Engineer: The target is a glyoxalase/bleomycin resistance protein/dioxygenase from Paenibacillus: MFLNNYSYSSFGVDDIAKAAIFYGNTLGLKVEEDGFGFKLSLNGTEVYVMPMGPHYQPAAYHVLNFDVSNIEQAVADLRQQGIAIEVIAGMEHDELGIMRGKAAGTGPDMAIFKDPSGNMLAVIEE

The starting nanobody, numbered sequentially along its chain: QVQLVETGGGLVQAGGSLRLSCAASGNINDDYNLGWYRQAPGKQRELVAAIFSGGLTVYADSVQGRFTISRDNAKNAVYLQMNSLTPEDTAVYFCNAKKVRLTIIDSDGDYWGQGTQVTVSS

Here is the predicted structure of the unmutated complex.
Amino acid sequence: MFLNNYSYSSFGVDDIAKAAIFYGNTLGLKVEEDGFGFKLSLNGTEVYVMPMGPHYQPAAYHVLNFDVSNIEQAVADLRQQGIAIEVIAGMEHDELGIMRGKAAGTGPDMAIFKDPSGNMLAVIEE
Amino acid sequence: QVQLVETGGGLVQAGGSLRLSCAASGNINDDYNLGWYRQAPGKQRELVAAIFSGGLTVYADSVQGRFTISRDNAKNAVYLQMNSLTPEDTAVYFCNAKKVRLTIIDSDGDYWGQGTQVTVSS
Repeated sequence: MFLNNYSYSSFGVDDIAKAAIFYGNTLGLKVEEDGFGFKLSLNGTEVYVMPMGPHYQPAAYHVLNFDVSNIEQAVADLRQQGIAIEVIAGMEHDELGIMRGKAAGTGPDMAIFKDPSGNMLAVIEE
Repeated sequence: QVQLVETGGGLVQAGGSLRLSCAASGNINDDYNLGWYRQAPGKQRELVAAIFSGGLTVYADSVQGRFTISRDNAKNAVYLQMNSLTPEDTAVYFCNAKKVRLTIIDSDGDYWGQGTQVTVSS
């Protein structure tokens, strides 16, 4: 087992400036320059966003999830910022784009959106 | 509560320079992301430049290398230096301040100035 003072997660983006605009300006999150990328300071965690260049391919999973108390309001806020809610093939979505896992007994309610690099993010209501 | 007032707009010949200033009545310390937006007639408001609370700056592609955003916390102000202006830069320019958040839950909205007109003649 290695010794460490601090741990954090990370994910890649293809254009660091557009990512900083999205996370820092569009989403309004705390963004601090860190090496060649930037750090997001979130409630309870920190995330390093790495510049991976134009050949970056986004992960096949959600890189960042936000627990919200009102998913309808969260979706409305995202849309007001010009962010589309993604419809996932093979999954049922309501008219707001929300997957209603609570009513279906399969999990929380969830809505998916993407950053400019195509990384998937989610808002989740338990 | 923050109130923002833009100054420094006006008429300038193509190739010229202007410096916009935004004075805040409230404290716009390191807890705010600051930005300049512009809106040309018949177009949507667009981001021109932002300076984040941690000091990182970003620019729209159309202004990269020509415009510089800066902040002066002692004067409670943010600036936009605009060089090599072209008629396509003609717009109303707005100052914006957004308090930094640790999550994406409901926005109380941003603080916006009233705007200052920049007109670049050919």

Analyst: All structures and binding outcomes here are computed, not measured.

Engineer: What does Ile104Ser do in the nanobody's CDR3?

Analyst: It brings a large predicted loss. Ile104 nestles among the target's Leu27, Leu29, Phe66, Phe113 and Val123, and with serine no reliable complex emerges. A small polar side chain probably cannot fill this greasy pocket.

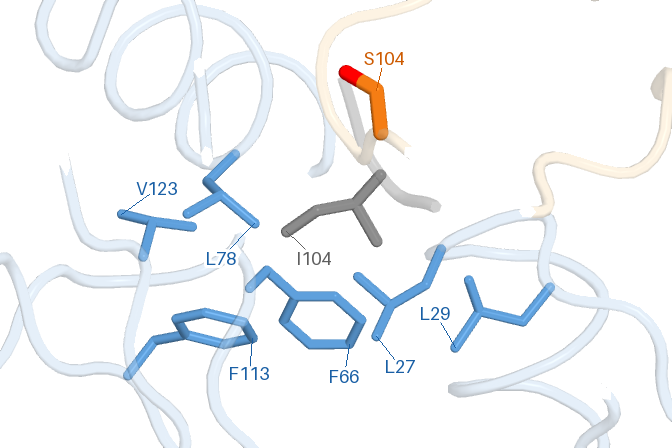
Ile104Ser beside target Leu27, Leu29, Phe66 and Phe113, with the old side chain gray, the new one orange and target residues blue. Throughout, dashed lines are the polar contacts of just the one model drawn; the discussion ignores those that don't recur across predictions.

Engineer: And Arg101Trp, in the same loop?

Analyst: It ranks far worse. Arg101 hydrogen-bonds to the target's Leu27 backbone and pairs main chain to main chain with Gly28 and Lys30. The mutant's placement is uncertain, but a rigid, bulky ring may disturb that pairing.

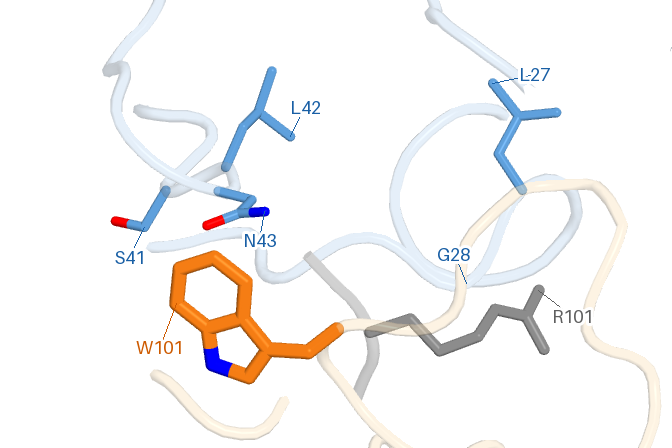
Arg101Trp with target Leu27, Gly28 and Asn43.

Engineer: What about Thr103Phe/Ser107Arg?

Analyst: Computed binding falls steeply. In CDR3, Thr103 only grazes target Leu29 and Phe66, while Ser107 has no lasting contact. Lacking a trustworthy model of the mutant complex, I cannot blame either enlargement alone.

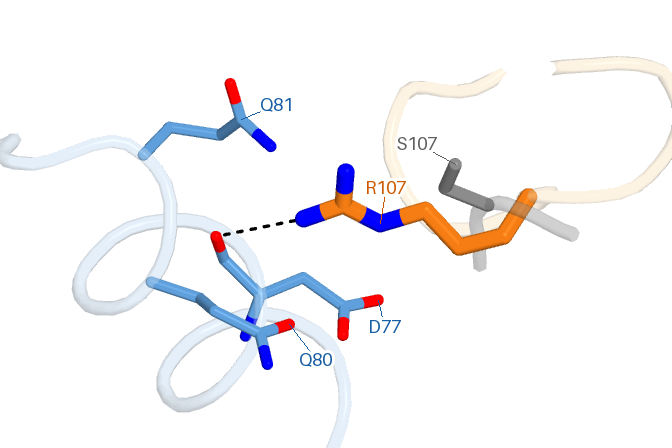
Ser107Arg near target Asp77, Gln80 and Gln81.

Engineer: How does Ala50Leu/Lys98His fare?

Analyst: It ranks worse. Both original residues just brush the target's Asn25. Now Leu50 in CDR2 meets Ile21 and Asn25, and His98 in CDR3 hydrogen-bonds to the Asn25 backbone. However, the binder's Leu47 and Phe52 lose Asn25, and Arg101 loses its bond to Lys30. The new contacts may displace more useful ones.

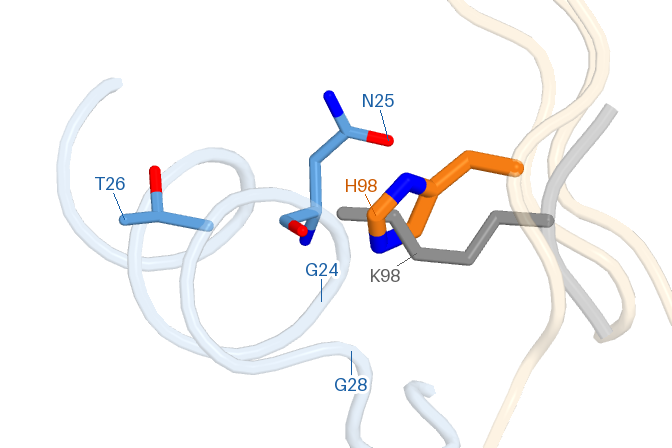
Lys98His with target Gly24, Asn25 and Thr26.

Engineer: What happens with Phe52Leu in CDR2?

Analyst: A predicted gain makes this the current lead. Leucine keeps phenylalanine's contacts with target Gly24, Asn25 and Val31, giving up Ala20, while framework Asp61 gains a salt bridge to target Lys18. The smaller side chain may let the nanobody settle better against that helix.

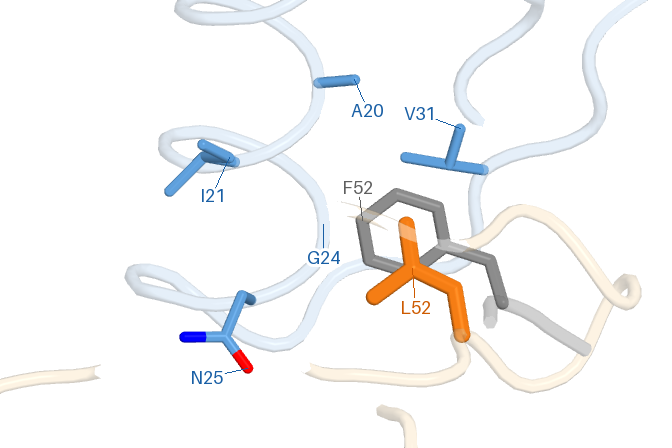
Phe52Leu with target Ala20, Gly24, Asn25 and Val31.

Engineer: And Asn33Ile/Ala50Gly on top of that?

Analyst: Computed binding goes up, so both edits join the current lead. In CDR1, Asn33's hydrogen bond to the target's Gly24 backbone gives way to Ile33 packing against Asn25 and Gly28. Gly50 drops alanine's faint touch on Asn25. Nearby, binder Ser53 bonds to the Val31 backbone and Leu52 reaches Ala20. A closer CDR2 fit may help, though the edits' shares are inseparable.

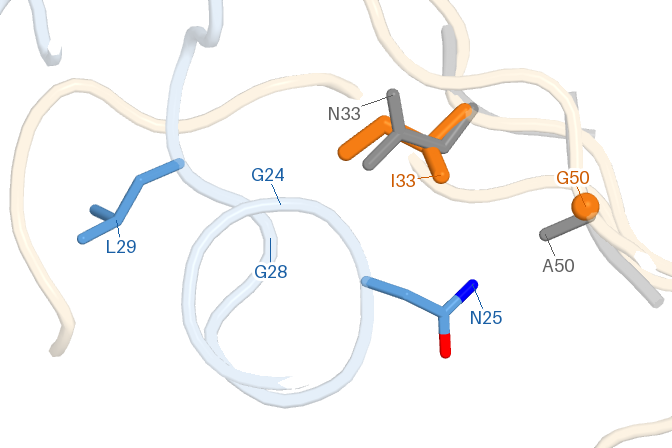
Asn33Ile/Ala50Gly with target Gly24, Asn25 and Gly28.

Engineer: What comes of Val58Thr/Leu102Pro?

Analyst: A large predicted loss. Val58 in CDR2 rests on target Ile21, while Leu102 in CDR3 lies against Lys30, Leu42 and Asn43 and shares a backbone bond with Asn43. No dependable arrangement is found for the mutant. Threonine adds polarity and proline constrains the loop; either could matter.

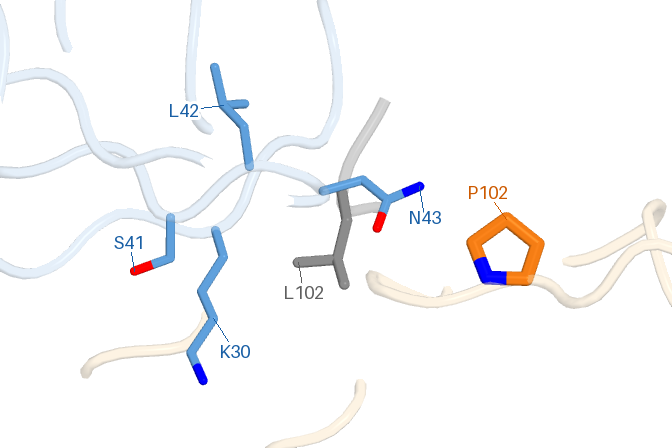
Leu102Pro, overlaid on the earlier design's pose, with target Lys30, Leu42 and Asn43.

Engineer: Suppose the pair is Leu56Arg/Leu102Pro?

Analyst: That ranks worse than the current lead. In CDR2, arginine turns Leu56's packing against target Glu33 into a salt bridge. Pro102 keeps Leu42 and the Asn43 bond but loses Lys30, and the binder's Arg101 and Ser53 lose their bonds to Lys30 and Val31. Proline can evidently be accommodated, but the salt bridge seems not to offset the looser fit.

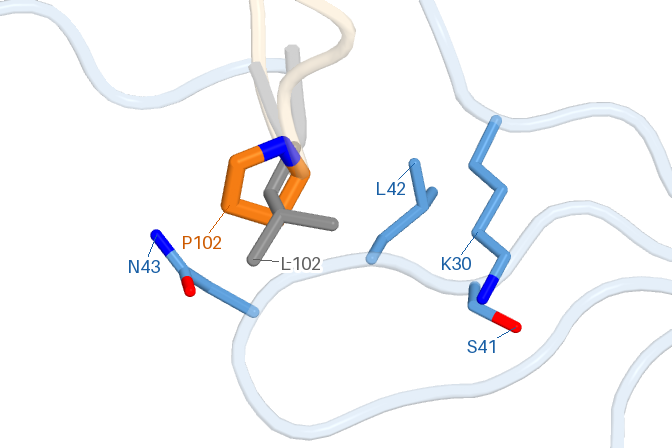
Leu102Pro with target Lys30, Ser41, Leu42 and Asn43.

Engineer: How about Ile33Leu/Tyr59Met?

Analyst: Computed binding drops sharply. Ile33 sits against target Asn25 and Gly28, and Tyr59 in CDR2 only skims Ile21. The mutant has no convincing docked position, and these contacts do not reveal which edit is responsible.

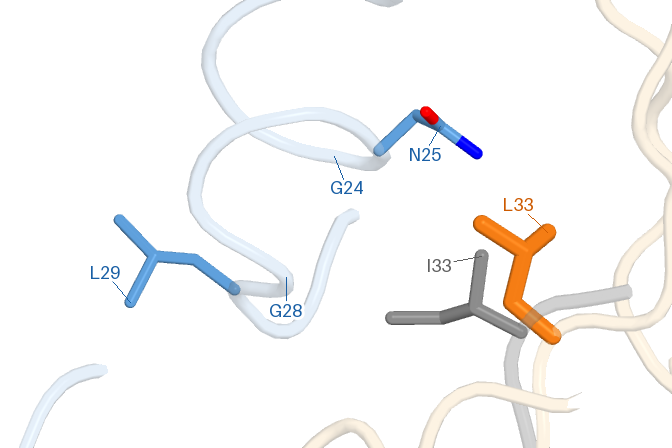
Ile33Leu, overlaid on the earlier design's pose, with target Gly24, Asn25 and Gly28.

Engineer: And Gly50Ala/Leu56Met?

Analyst: This mutant ranks better and becomes the current lead. The restored Ala50 lightly touches target Asn25. Met56 keeps leucine's contact with Glu33 and adds Ala20, plausibly through its longer, flexible reach, though its effect is not isolated. The predicted gain comes despite lost packing at binder Ile104 and Ile105, and Asp106 approaching the like-charged target Asp77.

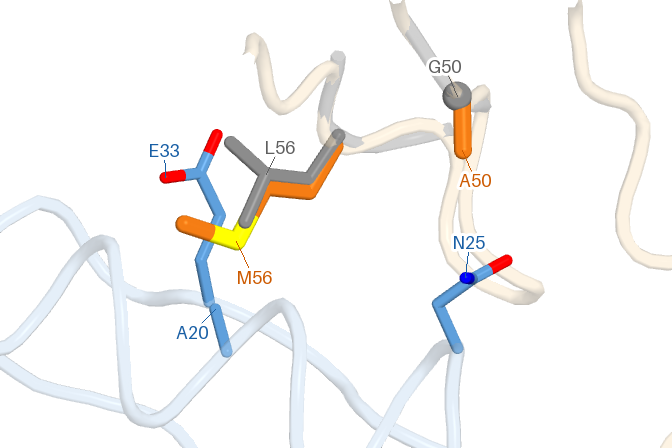
Gly50Ala/Leu56Met with target Ala20, Asn25 and Glu33.

Engineer: What if Ile33Asn/Leu52Phe restores those starting residues?

Analyst: Computed binding goes down. Asn33 trades packing on target Gly28 for its old Gly24 bond, and Phe52 touches the same residues as leucine. Yet binder Ser53 loses Lys30 and Val31, and the Asp61 salt bridge to Lys18 disappears. This suggests Ile33 and Leu52 together help their neighbors engage.

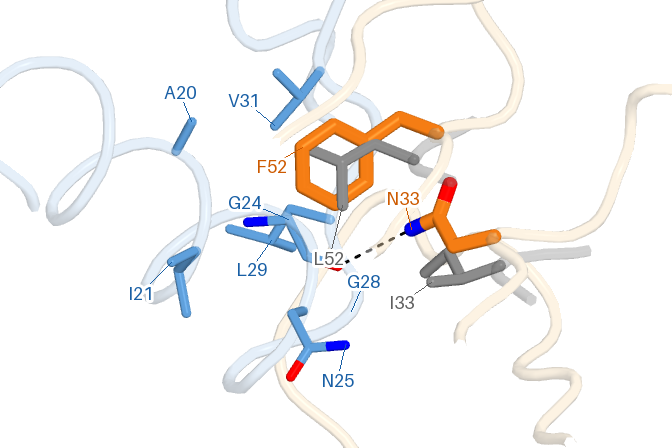
Ile33Asn/Leu52Phe with target Ala20, Gly24, Gly28 and Val31.

Engineer: What does Val58Ser do?

Analyst: It gives a predicted loss. Serine still touches target Ile21, but a small hydroxyl-bearing side chain is probably a poorer partner for that hydrocarbon than valine.

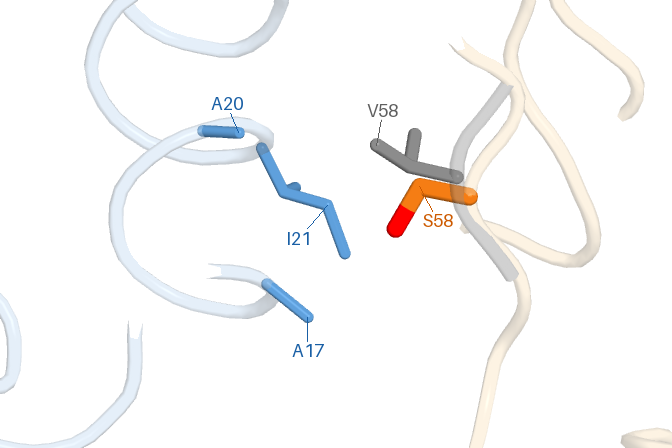
Val58Ser with target Ala17, Ala20 and Ile21.

Engineer: And Arg101Ala?

Analyst: The mutant ranks worse. Alanine retains the backbone bond to target Gly28 but loses the one to Lys30, and binder Leu102 slips off Lys30 and Leu42. Since tryptophan also ranks below it, arginine may help position the loop in a way neither replacement can.

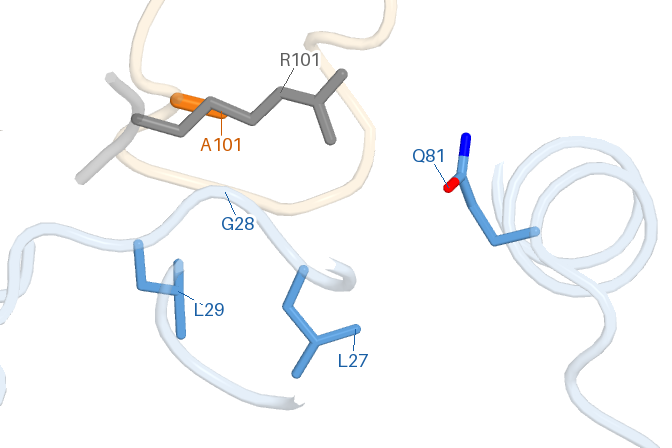
Arg101Ala with target Leu27, Gly28 and Leu29.

Engineer: What about Thr103Arg?

Analyst: The predicted loss is large. Threonine's light contact with target Leu29 and Phe66 becomes a glancing one with Ser69. Binder Arg101 loses its Lys30 bond, and Leu102 loses Lys30 and Leu42. Bulk here may distort the loop, which would also fit the mutant containing Phe103.

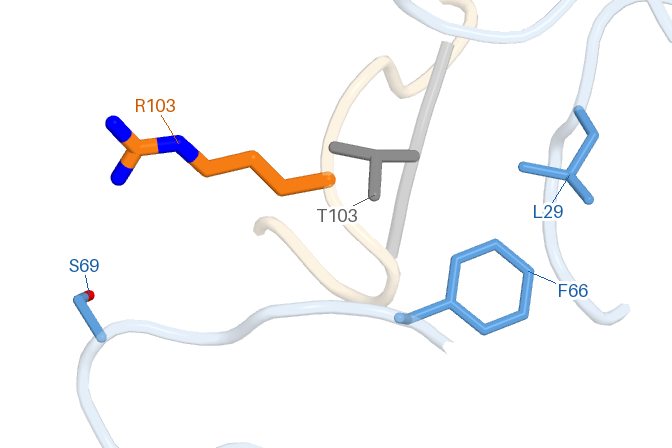
Thr103Arg with target Leu29, Phe66 and Ser69.

Engineer: And Asp108Glu?

Analyst: Computed binding is essentially unchanged, so the current lead stays. Neither acid at this CDR3 position contacts the target consistently, which probably explains the tolerance.

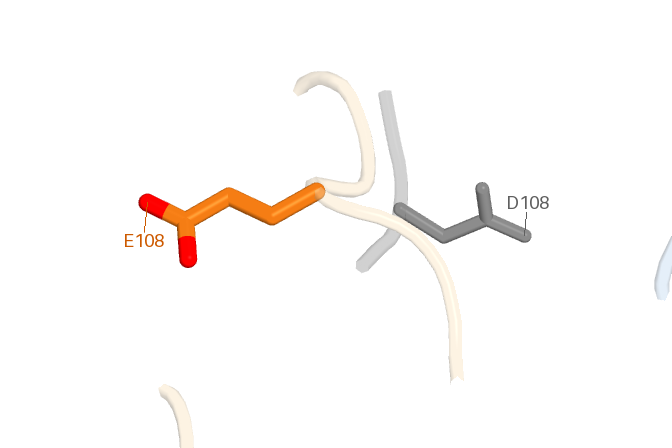
Asp108Glu, with no target residue close enough to draw.

Engineer: Which design is best overall?

Analyst: The one carrying Asn33Ile/Phe52Leu/Leu56Met, with Ala50 restored. It ranks far better than the start, and its interface is predicted with confidence.

Its sequence: QVQLVETGGGLVQAGGSLRLSCAASGNINDDYILGWYRQAPGKQRELVAAILSGGMTVYADSVQGRFTISRDNAKNAVYLQMNSLTPEDTAVYFCNAKKVRLTIIDSDGDYWGQGTQVTVSS

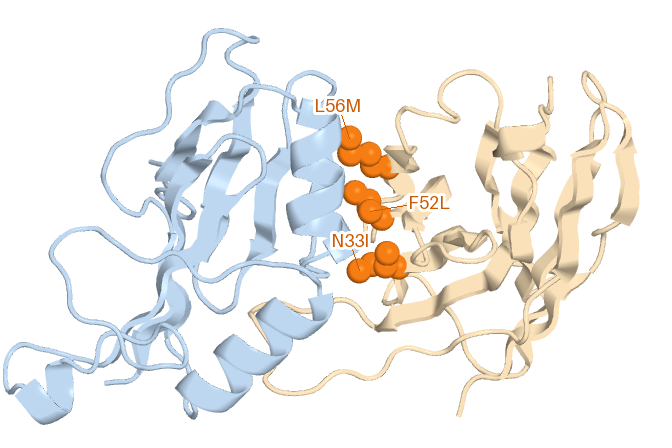
The final complex, with the target pale blue, the binder pale orange and side chains that differ from the start as orange spheres.

Engineer: So what does this target want from a binder?

Analyst: In CDR3, the predictions favor hydrophobic Ile104 against target Phe66 and Phe113, a compact Thr103, and Arg101 and Leu102 pairing their backbones with target Gly28, Lys30 and Asn43.

Around the target's helix, they favor moderately sized nonpolar side chains: Ile33 by Gly28, Leu52 over Gly24 and Val31, Met56 between Ala20 and Glu33, and Val58 on Ile21. Position 50 is small in every lead. The framework adds Leu47 against Ile21, Tyr37's hydrogen bond to Asn25 and Asp61's salt bridge to Lys18.

They argue against serine at 58 or 104, replacing Arg101, bulk at 103 and, less certainly, proline at 102. New contacts tend not to pay when the backbone pairing with target Lys30 is lost.